The target was archaeal translation initiation factor 5A, represented by this sequence: METKFAAVTSLRKGSYIVIDDKPCIIKSMDISKTGKHGHAKARIEAIGLIDGQKRVIVKPGHENVPVPIIEKRRAQVLSINEHANIMDMETYETFSAEVDEEIKGQIKEGKQVEYWKISGKNIIKRVV

The starting nanobody, numbered sequentially along its chain like the target, was: EVQLVESGGGLVQAGGSLRLSCVASGITLGDHLTAWYRQPPGNERDWVATILRDRIFYADSVKGRFTVSRDNAKNTLYLQMNSLEPEDTATYYCWDNEYEIWGQGTLVTVSS

Predicted structure:
Amino acid sequence: METKFAAVTSLRKGSYIVIDDKPCIIKSMDISKTGKHGHAKARIEAIGLIDGQKRVIVKPGHENVPVPIIEKRRAQVLSINEHANIMDMETYETFSAEVDEEIKGQIKEGKQVEYWKISGKNIIKRVV
Amino acid sequence: EVQLVESGGGLVQAGGSLRLSCVASGITLGDHLTAWYRQPPGNERDWVATILRDRIFYADSVKGRFTVSRDNAKNTLYLQMNSLEPEDTATYYCWDNEYEIWGQGTLVTVSS
């Protein structure tokens, strides 16, 4: 998985972060004064982008953490069975993609969608 | 300058046939991904079919009844519609992916 690094202080709700080698999205972030010696700590609650698992970590505010590199692309849905068969609108390659659980009710053949390439997987994230 | 113009729509009885044309001007369709969509009255635009070179994809609702073809010498995309049903009533549009342009549409009304 390709990553870049960012300071914890540059992250917020909706930012991406790698936790335990899994790409995640931050759902909440709390800065704490627990250290009392001027060192802020961030409690980060995140959900796995692929596995949907909740993860909670605490990091010093100045620490650099890995952030996943996510490629977002457009496709057209050609058919829907157990998976969506889609065609990339730039390369015209066709392949199966997983559908994010939150949007399964919105997917239908012919719809244009945004899919994300993460960790060698293609996941449809929204209808365009 | 660049246009897609649909024609061939009209009133037809259920079970009938129509052939729609989409003539392109200002662009050459060639190997473009081009498509037919339709918008039933009061509803969103629905996909009908897509053609990309020798690959043709159809929506399930029209498979076996509709046939897409393209005549590159006439710079024209066709939709042959057979066994028409009242549910096929819609304004039909053609679309070109490379230029991201729509035609103005042609109305098809299928009466029972």

All structures and outcomes here were computed rather than measured, so real binding may differ.

The first variant, L33T with R55N, scored far below the starting design, which served as the reference. In CDR1, Leu33 had rested against the target's Met87, Met89 and Tyr92, while Arg55 in CDR2 had hydrogen-bonded to the Tyr92 backbone. The variant could not be placed reliably on the target. Threonine offers less nonpolar surface and asparagine less reach, so either could have contributed.

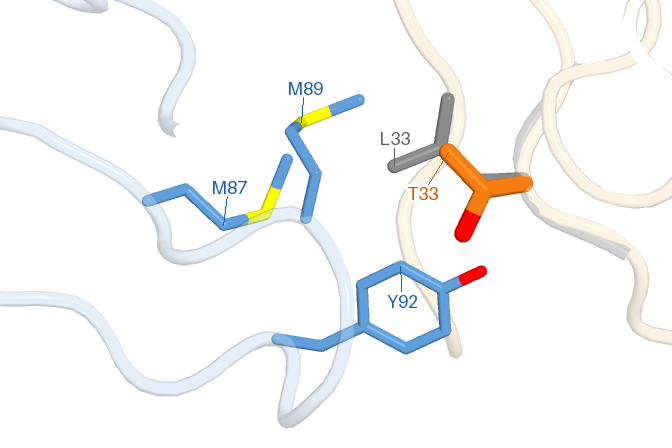
L33T beside the target's Met87, Met89 and Tyr92, overlaid on the reference pose, with the old side chain gray, the new one orange and target residues blue. Throughout, dashed lines are the polar contacts of just the one model drawn; a bond that most other predictions lack is treated as absent in the text.

Combining L33Y, R55G, Y58W and N97H was predicted to diminish binding sharply. Besides changing positions 33 and 55, this replaced Tyr58, which only grazed the target's Glu109, and Asn97 in CDR3, which had packed against the target's Met89 and hydrogen-bonded to its backbone and to Tyr92. No credible pose emerged to separate the four effects.

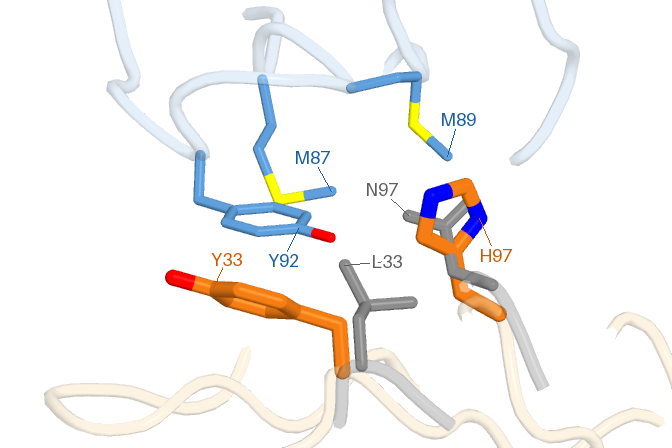
L33Y and N97H with the target's Met87, Met89 and Tyr92.

With T50Y and R55Q, predicted binding was much weaker, and the binder's placement was uncertain. Thr50 in CDR2 had just brushed the target's Gln76. A tyrosine there may have been too bulky, or glutamine too short to keep Arg55's hydrogen bond.

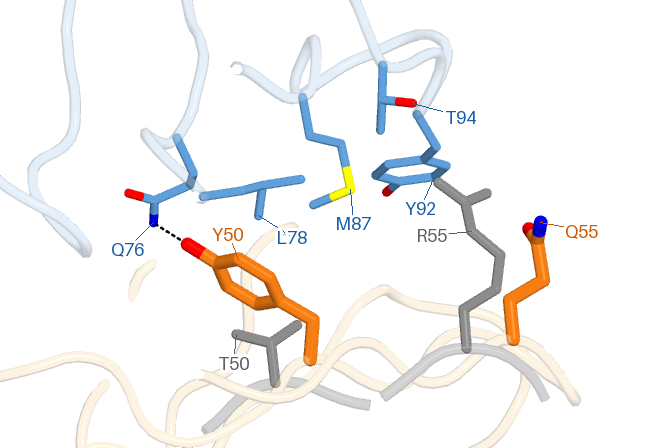
T50Y and R55Q near the target's Gln76, Leu78, Met87, Tyr92 and Thr94.

The replacements D31N, T34L, F57Y and E98K together scored level with the reference and were not kept. Binder positions 31, 34 and 98 made no lasting target contact before or after. In CDR2, Tyr57 lay against the target's Leu78 as Phe57 had, suggesting that the site could accommodate a hydroxyl on the ring.

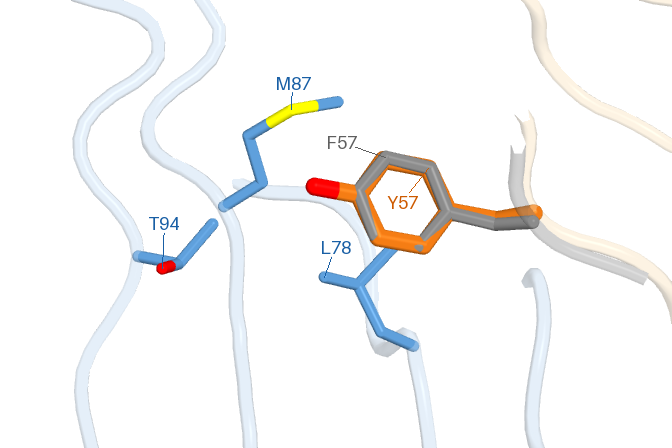
F57Y with the target's Leu78, Met87 and Thr94.

Pairing L33K with A59N gave far weaker predicted binding and no dependable pose. Ala59 in CDR2 had made only marginal contact with the target's Glu109. Lysine was the likelier culprit, since burying a charge among the target's Met87, Met89 and Tyr92 would be costly.

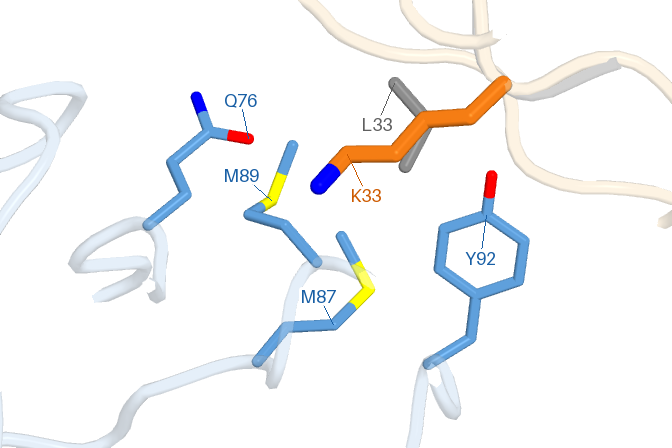
L33K overlaid on the reference pose, with the target's Gln76, Met87, Met89 and Tyr92.

A variant carrying R55L and N97S scored well below the reference, without a convincing pose. Leucine's side chain cannot hydrogen-bond, and serine is shorter than asparagine, so the binder may have lost its polar links to the target's Met89 and Tyr92.

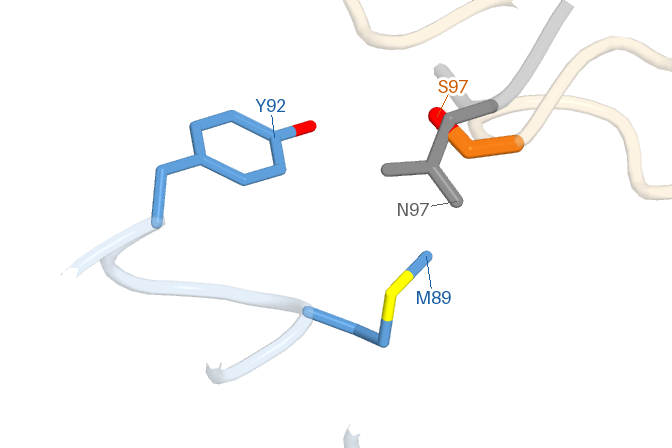
N97S beside the target's Met89 and Tyr92.

R55G plus N97F was predicted to diminish binding greatly. Phenylalanine could in principle pack against the target's Met89, but neither new residue had a side chain able to replace the old hydrogen bonds. The resulting pose was too uncertain to interpret.

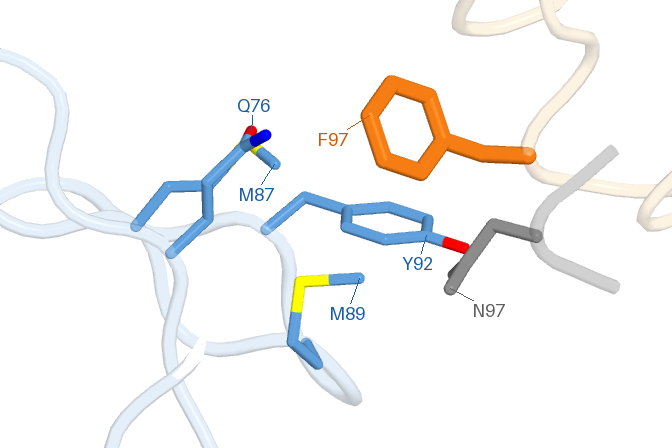
N97F with the target's Gln76, Met87, Met89 and Tyr92.

Introducing L33Y and N97W also made predicted binding far weaker, with no trustworthy placement. Both original residues had touched the target's Met89 and Tyr92, so two large rings may have crowded the same patch.

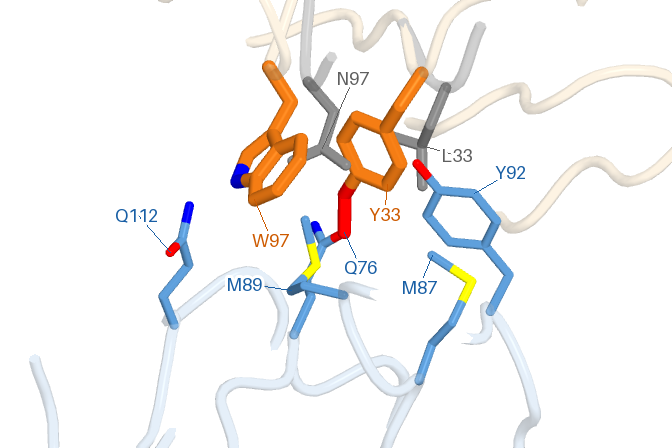
L33Y and N97W among the target's Gln76, Met87, Met89, Tyr92 and Gln112.

The combination of L52N, F57Y, N97Y and E98K scored above the reference and took its place. Tyr97 gave up asparagine's hydrogen bonds but packed against the target's Met89 and Glu90 and hydrogen-bonded to Glu90. Tyr57 extended its contact from the target's Leu78 to Met87 and Thr94. Asn52 in CDR2 stayed against Tyr92, and Lys98 made no steady contact.

Elsewhere, the binder's Arg55 lost its hydrogen bond to the target's Tyr92, while Leu33 gained a backbone hydrogen bond to that residue. Arg53 also settled against Tyr92, and Trp95 reached the target's Gln112. Because F57Y and E98K had appeared in a neutral variant, the gain probably involved L52N or N97Y, though neither was tested alone.

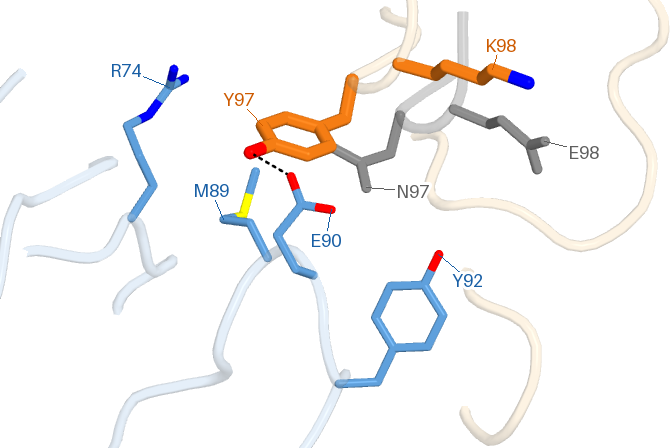
N97Y and E98K near the target's Arg74, Met89, Glu90 and Tyr92.

Against this new reference, H32I, N52A, A59N and W95N together were predicted to diminish binding. Positions 32 and 59 remained peripheral, and Ala52 touched the target's Met87 as well as Tyr92. In CDR3, however, Asn95 kept none of tryptophan's packing against the target's Met89 and Gln112, a plausible cause of the decline. The binder's Tyr97 also switched its hydrogen bond from the target's Glu90 to Gln76.

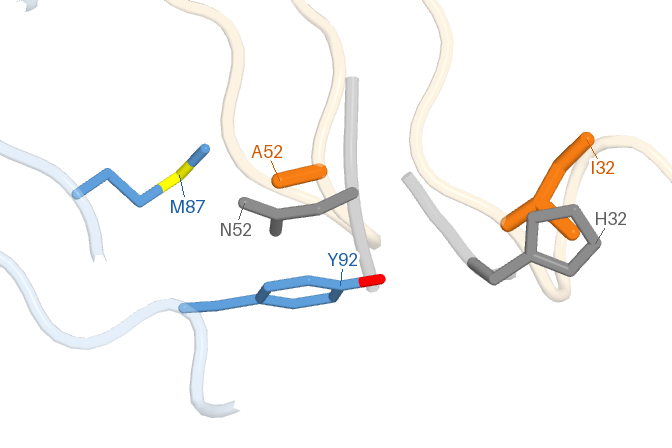
N52A and H32I with the target's Met87 and Tyr92.

G30R with L33A scored below the reference. Position 30 in CDR1 stayed clear of the target, while Ala33 still touched Met87 and Tyr92 but lost Met89 and the backbone hydrogen bond. The pose shifted, bringing the framework's Trp47 onto the target's Leu78 and giving Asn52 a hydrogen bond to the Tyr92 backbone. It also broke the binder's Asp46 salt bridge to Lys108 and the contacts of Trp47 and Thr50 with Gln76. Which changes mattered most was unclear.

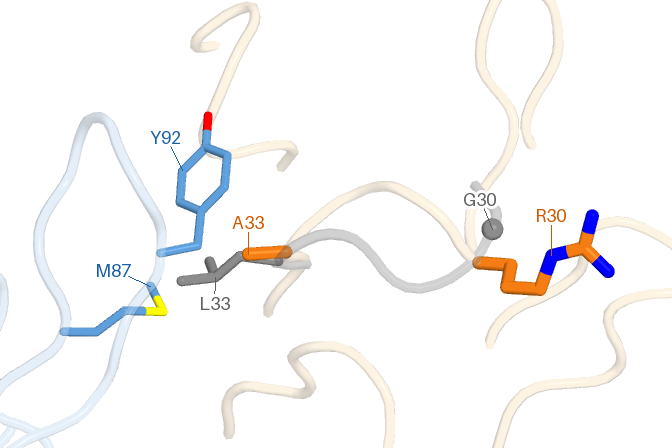
L33A and G30R with the target's Met87 and Tyr92, the reference overlaid on the variant's pose.

For L33I combined with Y57L, predicted binding was much weaker and no reliable pose was found. Isoleucine preserved the size and nonpolar character of position 33, whereas leucine removed the ring that had spanned the target's Leu78, Met87 and Thr94. That lost ring seemed the more probable cause.

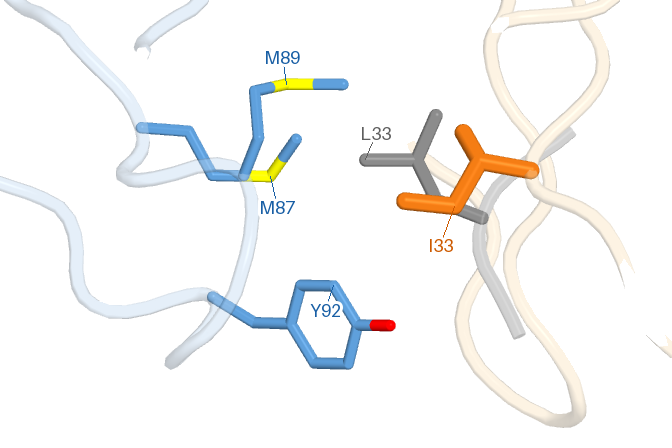
L33I beside the target's Met87, Met89 and Tyr92.

Y57K and Y97R together scored far below the reference, leaving the pose unresolved. Arginine might have paired with the target's Glu90, but both replacements put flexible, charged chains where rings had covered Leu78, Met87 and Met89, probably a poor match for that nonpolar surface.

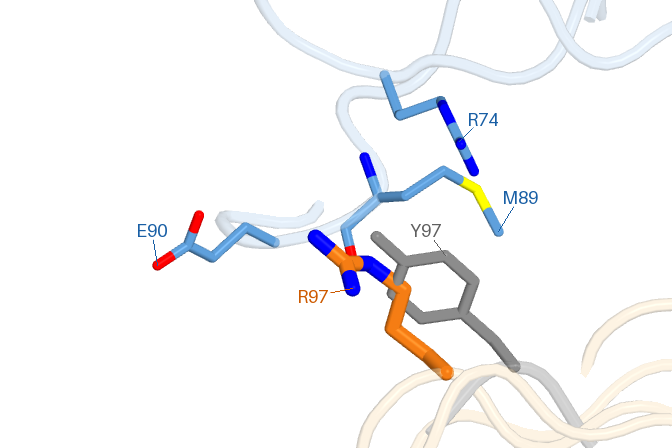
Y97R near the target's Arg74, Met89 and Glu90.

The set D54N, Y57D, A59L and Y97H was predicted to diminish binding severely and yielded no clear pose. The binder's Asp54 and Ala59 had only skimmed the target's Tyr92 and Glu109, respectively. The two tyrosines had made fuller contacts, and a short, charged aspartate looked particularly ill suited to the target's Leu78.

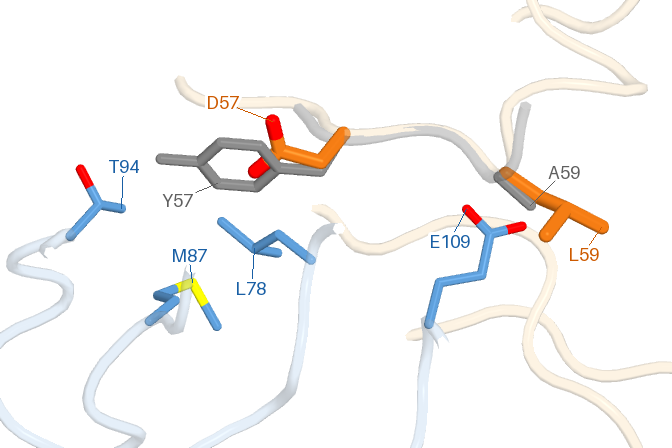
Y57D and A59L overlaid on the reference pose, with the target's Leu78, Met87, Thr94 and Glu109.

With L33I and N52V, predicted binding was essentially unchanged, and the reference stayed. Ile33 covered the same target residues as leucine, without the backbone hydrogen bond, and Val52 added contact with Met87. Arg55 regained its bond to the target's Tyr92, while Tyr97 lost its bond to Glu90. Isoleucine's acceptability here pointed further toward Y57L as the trouble in the earlier pairing.

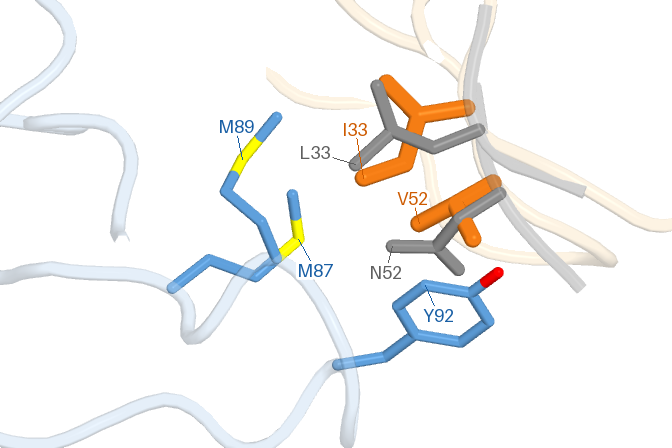
L33I and N52V with the target's Met87, Met89 and Tyr92.

L33A together with R55G was predicted to boost binding, and this variant became the reference. Ala33 again touched the target's Met87 and Tyr92 but not Met89. His32 now packed against Tyr92, while the framework's Tyr37 hydrogen-bonded to Gln76 and Trp47 reached Leu78. The binder's Asp46 lost its salt bridge, and Trp47 and Thr50 lost their Gln76 contacts.

Arg55 had no steady contact in the preceding reference, which may explain why it could now be spared. Since L33A had scored lower alongside G30R, its effect seemed to depend on the accompanying replacement, in a way the contacts did not explain.

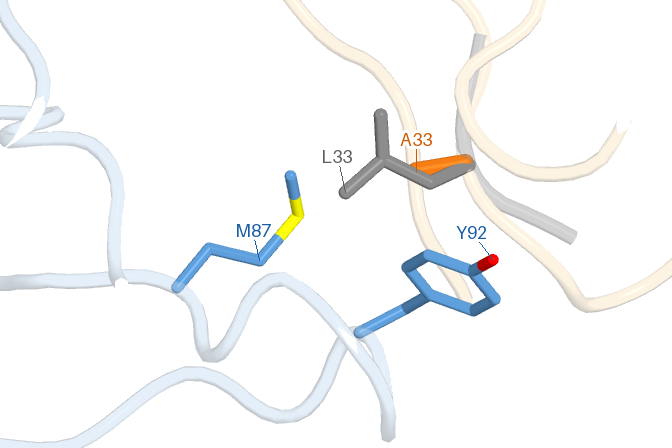
L33A with the target's Met87 and Tyr92, the previous reference overlaid on the variant's pose.

This last variant was the best overall, carrying L33A, L52N, R55G, F57Y, N97Y and E98K. It scored far above the starting design, although confidence in its modelled interface was only moderate.

Its sequence was: EVQLVESGGGLVQAGGSLRLSCVASGITLGDHATAWYRQPPGNERDWVATINRDGIYYADSVKGRFTVSRDNAKNTLYLQMNSLEPEDTATYYCWDYKYEIWGQGTLVTVSS

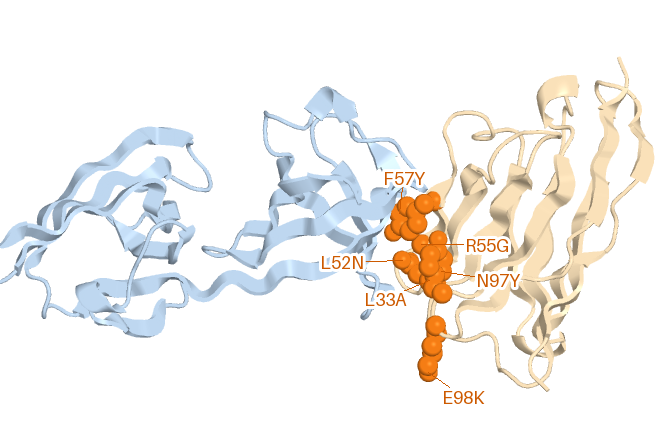
The final complex, with the target pale blue, the binder pale orange and side chains differing from the start as orange spheres.

Overall, the predictions favored covering the target's Leu78, Met87, Met89 and Tyr92, with hydrogen bonds around that patch. They favored an aromatic ring at binder position 57, finally a tyrosine against the target's Leu78 and Thr94. They also favored tyrosine at 97, which ended up packed against Gln76, Met87, Met89 and Tyr92 and hydrogen-bonded to Gln76. Position 33 suited an aliphatic residue: leucine, isoleucine or, in the right company, alanine.

The binder's Asn52 and Asp54 supplied hydrogen bonds to the target's Tyr92 and Thr94, although valine was tolerated at 52, and His32 and Lys98 flanked Tyr92. Framework residues Tyr37, Trp47 and Asp60 extended the interface across the target's Gln76, Leu78, Glu109 and Gly110.

The predictions disfavored variants with polar, charged or aromatic residues at binder position 33, nonaromatic residues at 57, asparagine in place of Trp95, or histidine, serine, phenylalanine, tryptophan or arginine at 97. Replacing Arg55 was favored only once its hydrogen bond had gone. Every variant combined several replacements, so these preferences remained inferences.